# Reading the interface between a minibinder and Spx

An arginine projects from a loop of the target, the regulatory protein Spx from Alphaproteobacteria, amid lysines, threonines and exposed backbone groups. A 93-residue minibinder was modeled with its acidic third helix lying across this site.

Target sequence: MTIHFYGISNCDTVKKSRKWLEAKGLDYTFHDFKKEGVDEGKLEAWIAAHGVGTVLNKRGTTYRKLSDAEKAQAEDRHGAVKLLVQHPSMIKRPVVEYRIATGEGTLVGFKEDEWSAAFS

Starting binder: HNIIISKELLRNFFNSLMKRFEDAAKDDPENAKKYLSAKKLAEEIYEQAKGKNVTIDDLYDLLDKILEKFGPVALDIIDDTLDQLFDAIEAAQ

The structures here were computed rather than measured, so every effect on binding is a prediction too. Each mutant was built from and compared with the current lead, initially the starting binder. Residues are the binder's unless marked as belonging to Spx.

## Mutant 1

D61W, D80F and D83W were predicted to destabilize the complex severely, leaving no reliable binding pose. On helix 3, Asp80 had hydrogen-bonded to the backbone of Spx Asp12 and Thr13, while Asp83 had paired with Spx Arg59 and Lys92. Asp61 had been peripheral. The bulky aromatics probably could not replace those polar interactions.

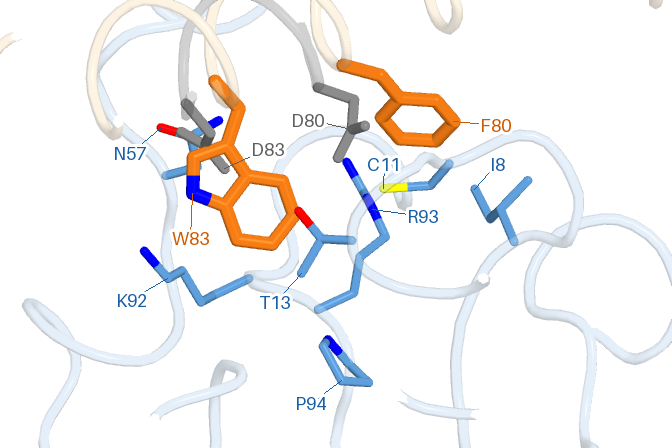
D83W and D80F, with old side chains gray, new ones orange, and Spx residues including Cys11, Thr13, Asn57 and Lys92 blue. These views use one predicted model apiece and draw its polar contacts as dashes; the text goes by what most predictions agree on, which may be fewer bonds.

## Mutant 2

Together, A24L, Y60L, I77E and F86V were predicted to destabilize the complex greatly. Leu60 still met Spx Arg64 but lacked tyrosine's hydrogen bond to the Spx Arg59 backbone, and Asp57 lost its salt bridge to Spx Arg64. New contacts from Leu24 to Spx Asn10 and from Glu77 to Spx Cys11 and Asp12 apparently did not compensate.

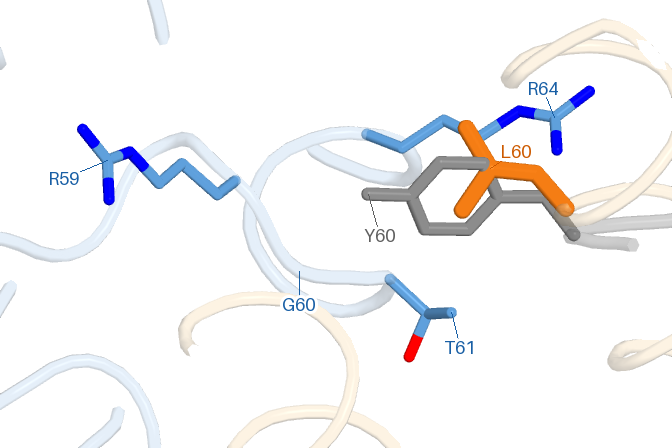
Y60L beside Spx Arg59, Gly60, Thr61 and Arg64.

## Mutant 3

I3K, N53E, L75I and F86Y left predicted stability about unchanged and were not kept. Loop positions 3 and 53 made no lasting contact. Ile75 only grazed Spx Ser89, where leucine had packed, and Tyr86 preserved the aromatic contact with Spx Arg59.

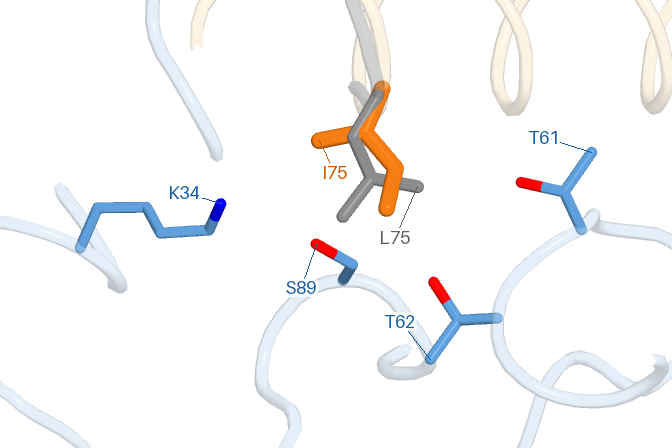
L75I near Spx Lys34, Thr61, Thr62 and Ser89.

## Mutant 4

The combination of R20N, D64E, D76E and D83Y was predicted to destabilize the complex. Glu64 still paired with Spx Lys65, but Asn20 and Glu76 lost the salt bridges to Spx Asp12 and Lys34, respectively. Tyr83 merely rested against Spx Asn57 and Lys92, probably a poor exchange for aspartate's charge pairing.

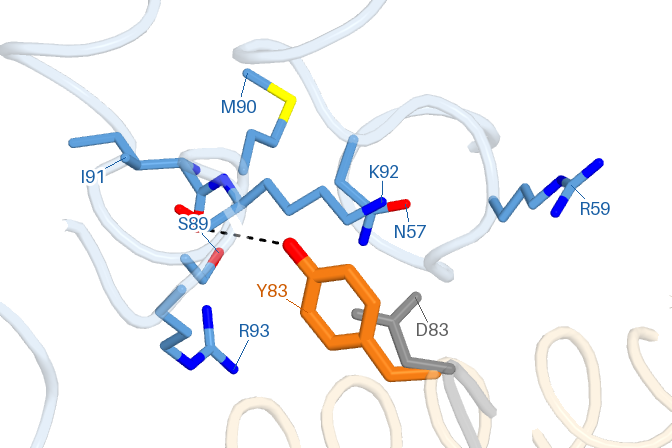
D83Y with Spx Asn57, Arg59 and Lys92.

## Mutant 5

With Y60H, L67Y, D76H and I77T, the prediction was a much less stable complex. His60 lacked the bond to the Spx Arg59 backbone, and His76 gave up the salt bridge to Spx Lys34 and hydrogen bond to Spx Ser89. Packing at position 67 shifted from Spx Thr61 to Spx Lys65, while Thr77 had no lasting partner.

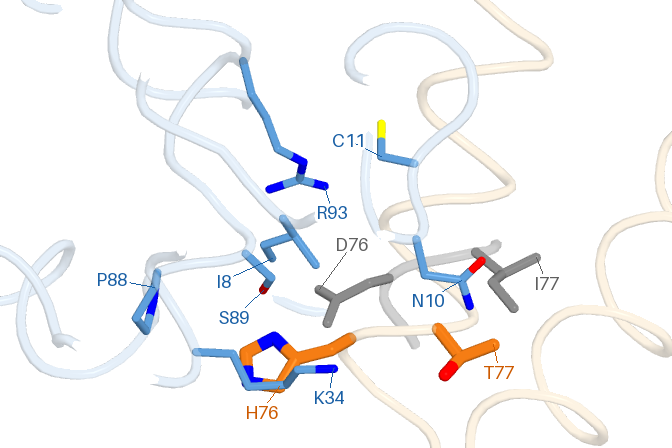
D76H and I77T near Spx Ile8, Asn10, Lys34 and Ser89.

## Mutant 6

R20N, Y35Q, D76K and D80Y were predicted to destabilize the complex heavily, and no dependable pose emerged. In the old arrangement, Lys76 would face the like charge of Spx Lys34, and Tyr80 might crowd the backbone that aspartate had bonded. Either could have contributed.

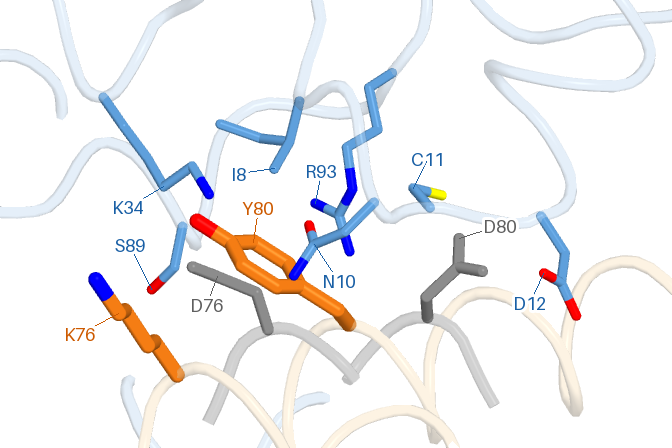
D80Y and D76K with Spx Cys11, Asp12, Lys34 and Ser89.

## Mutant 7

Y60F, D76N and F86H brought a large predicted destabilization. Phe60 and His86 still packed against Spx, but removing the tyrosine hydroxyl cost the bond to the Spx Arg59 backbone, and neutral Asn76 could not form the salt bridge with Spx Lys34. Similar shape seemed insufficient without the same polar groups.

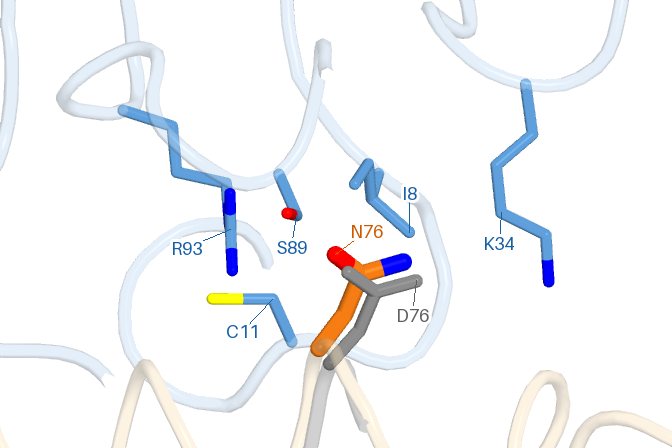
D76N among Spx Ile8, Lys34, Ser89 and Arg93.

## Mutant 8

L9D, S37N and E68K were predicted neither to stabilize nor to destabilize the complex appreciably. These positions, one on each helix, made no persistent contact with Spx before or after. The starting binder remained the current lead.

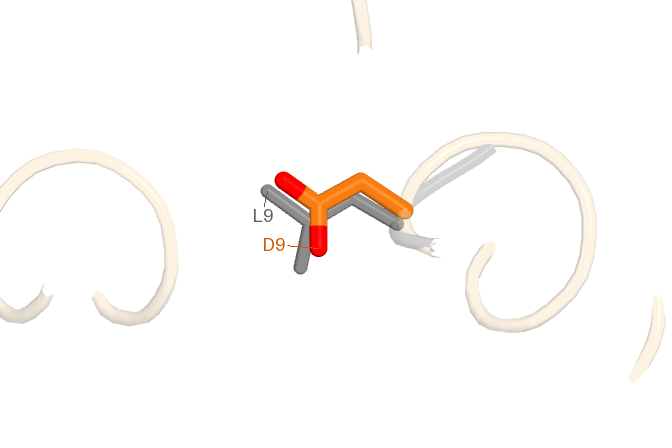
L9D, with no Spx residue close enough to draw.

## Mutant 9

Introducing Y60H, L75T and E90W was predicted to destabilize the complex sharply. Trp90 lost glutamate's salt bridge to Spx Arg59, and Thr75 left Spx Ser89. Like every replacement at position 60, histidine missed the bond to the Spx Arg59 backbone, suggesting that it mattered, although no mutant isolated it.

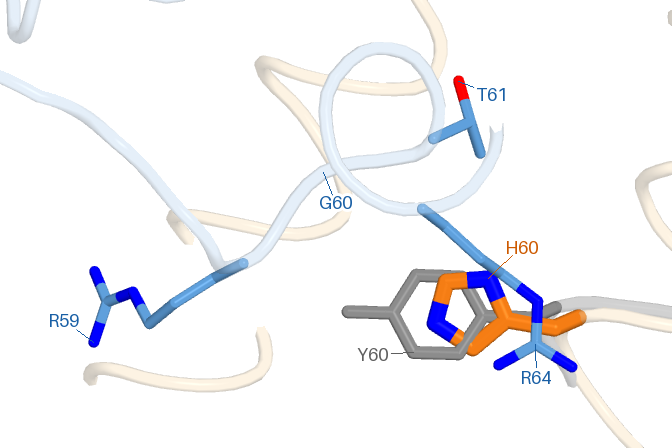
Y60H against Spx Arg59, Gly60, Thr61 and Arg64.

## Mutant 10

For D64S, D79S, F86I and E90D, the predicted destabilization was severe, with no trustworthy pose. Asp64 had paired with Spx Lys65, and Asp79 had hydrogen-bonded to both backbone and side chain of Spx Thr61. Serine, shorter and uncharged, probably filled neither role.

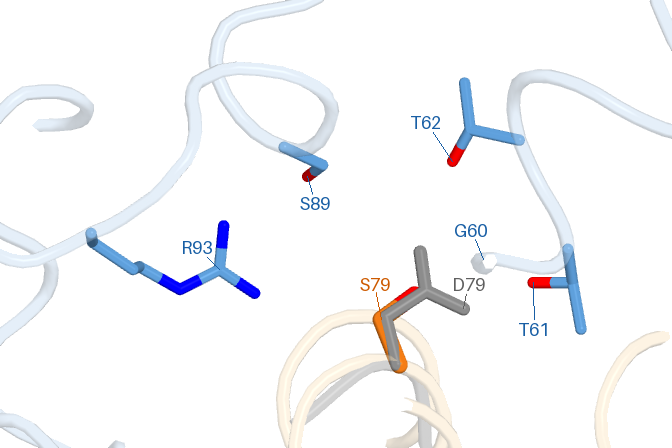
D79S laid onto the earlier design's pose, near Spx Gly60, Thr61 and Thr62.

## Mutant 11

I77T, L82Y, D83T and F86D were predicted to destabilize the complex drastically, leaving its pose uncertain. Leu82 had covered Spx Gly60, while Asp83 and Phe86 had held Spx Arg59. Altering them together plausibly removed both fit and charge pairing along that loop.

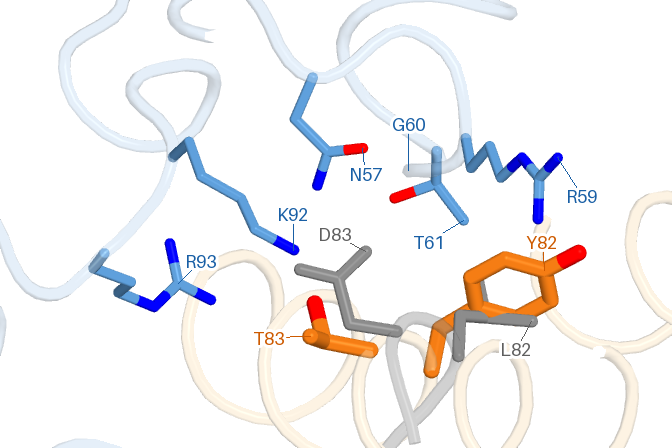
D83T and L82Y beside Spx Asn57, Arg59, Gly60 and Lys92.

## Mutant 12

N15T, D27E, A74S and L75V were predicted to stabilize the complex, and this mutant became the current lead. On helix 1, Glu27 kept the salt bridge to Spx Lys15. Val75 only brushed Spx Ser89 and its surroundings, and positions 15 and 74 remained without steady partners. These contacts do not explain the gain.

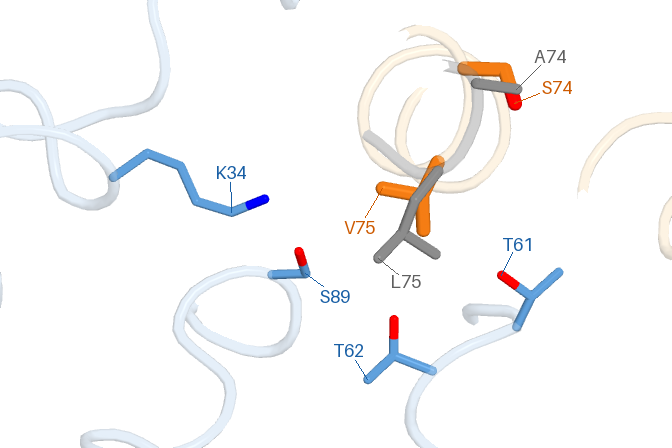
L75V and A74S near Spx Lys34, Thr61, Thr62 and Ser89.

## Mutant 13

Adding H1D, L67K and I77V was predicted to destabilize the complex strongly. Lys67 gained a hydrogen bond to Spx Thr61 but lost leucine's packing against Spx Lys65, perhaps through charge repulsion. Val77 loosened from Spx Asn10, and Asp80 lost its hydrogen bonds to Spx Thr13. Position 1 stayed outside the interface.

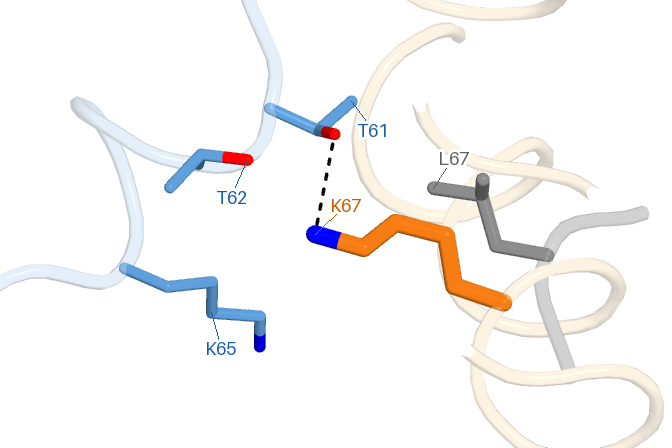
L67K with Spx Thr61, Thr62 and Lys65.

## Mutant 14

R20K, Y35V, D79L and E90D gave a far less stable predicted complex. Lys20 and Asp90 preserved their salt bridges, but nonpolar Leu79 could not reproduce aspartate's hydrogen bonds to Spx Thr61 and Thr62. Asp83 and Asp87 also lost their pairing with Spx Arg59, suggesting disruption along the whole loop.

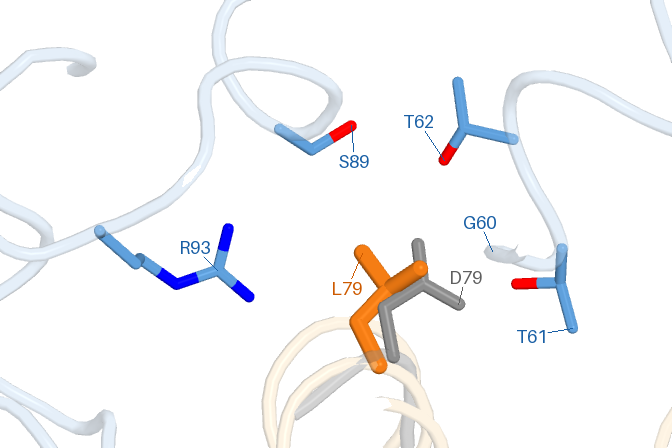
D79L among Spx Gly60, Thr61, Thr62 and Ser89.

## Mutant 15

D57F, I77E, D80L and F86D were predicted to destabilize the complex profoundly, with no convincing pose. The substitutions removed Asp57's charge beside Spx Arg64, Phe86's ring beside Spx Arg59 and Asp80's hydrogen-bonding carboxylate. Every mutant replacing Asp80 lacked a reliable pose, though each carried other substitutions.

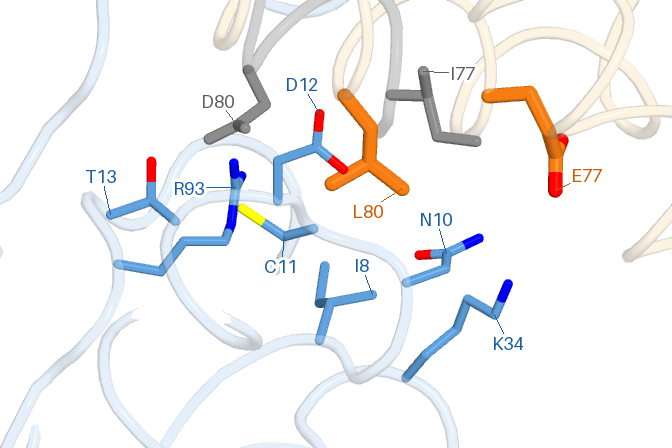
D80L and I77E near Spx Asn10, Cys11, Asp12 and Thr13.

## Mutant 16

The set R20Q, K65E and I77V was predicted to stabilize the complex and was carried into the current lead. Gln20 traded arginine's salt bridge with Spx Asp12 for a hydrogen bond to that residue's backbone. Val77 stayed against Spx Asn10, and new backbone hydrogen bonds joined Val75 to Spx Ser89 and Asp76 to Spx Arg93. Glu65 had no steady partner, although its charge may have suited the basic site.

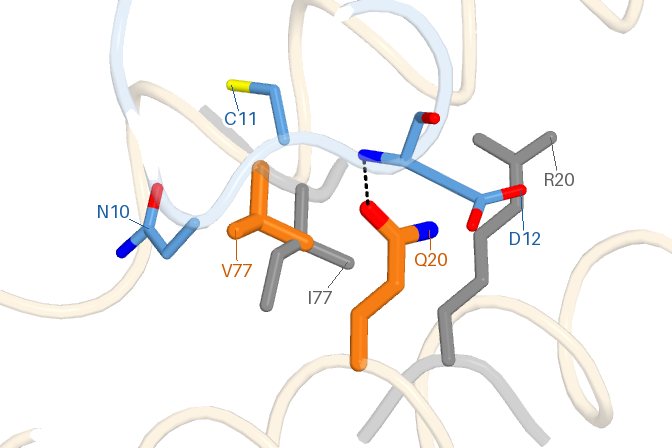
R20Q and I77V beside Spx Asn10, Cys11 and Asp12.

## Mutant 17

A24Q, L67Q and V75L were predicted to destabilize the complex and were dropped. Gln24 gained a hydrogen bond to Spx Lys15, Gln67 hydrogen-bonded to Spx Thr61 instead of packing against it, and Leu75 exchanged the backbone bond to Spx Ser89 for packing. The backbone bonds involving Gln20 and Asp76 vanished, and Asp80 approached the like-charged Spx Asp12, which may have outweighed the gains.

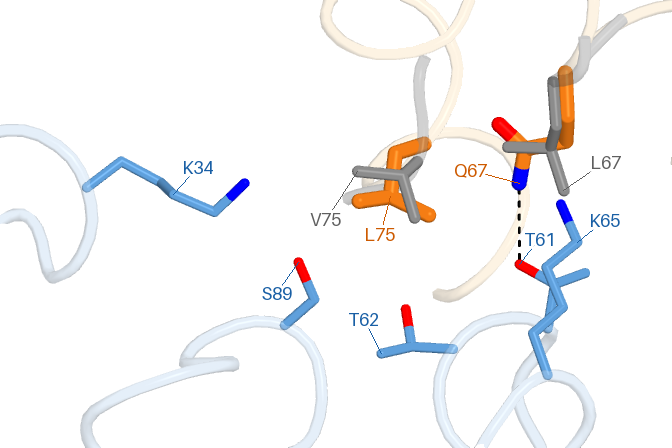
V75L and L67Q with Spx Lys34, Thr61, Lys65 and Ser89.

## The resulting design

Mutant 16 was best overall, with a complex predicted to be far more stable than the starting one. It carried N15T, R20Q, D27E, K65E, A74S, L75V and I77V. Because these arrived in groups, none can be credited alone.

Final binder: HNIIISKELLRNFFTSLMKQFEDAAKEDPENAKKYLSAKKLAEEIYEQAKGKNVTIDDLYDLLDEILEKFGPVSVDVIDDTLDQLFDAIEAAQ

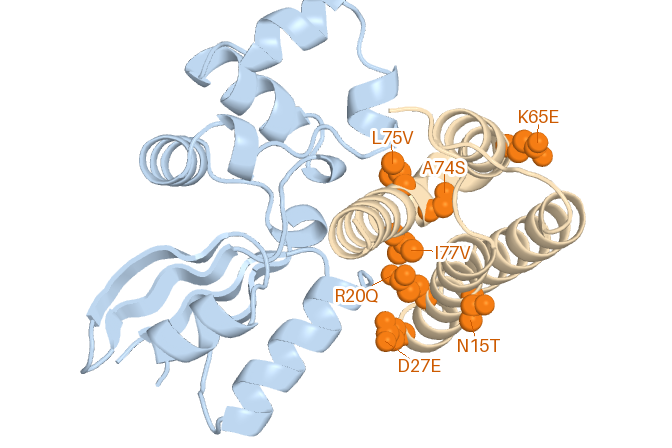
The final complex, with Spx pale blue, the binder pale orange and side chains differing from the start as orange spheres.

## What Spx wants from a binder

The predictions favored short acidic side chains along helix 3: Asp76 at Spx Lys34 and Ser89, Asp79 at Spx Thr61 and Thr62, Asp80 at Spx Thr13 and Arg93, and Asp83 at Spx Arg59 and Lys92. Asp57, Asp64, Asp87, Glu90 and helix 1's Glu27 supplied flanking salt bridges.

They also favored tyrosine at 60 for its hydroxyl, leucines at 67 and 82 against Spx Thr61 and Gly60, and an aromatic ring at 86 beside Spx Arg59. Predicted gains came with modest changes around this core, including Gln20, Val75 and Val77. The models argued against enlarging or neutralizing the central aspartates, replacing Tyr60, or making position 67 polar.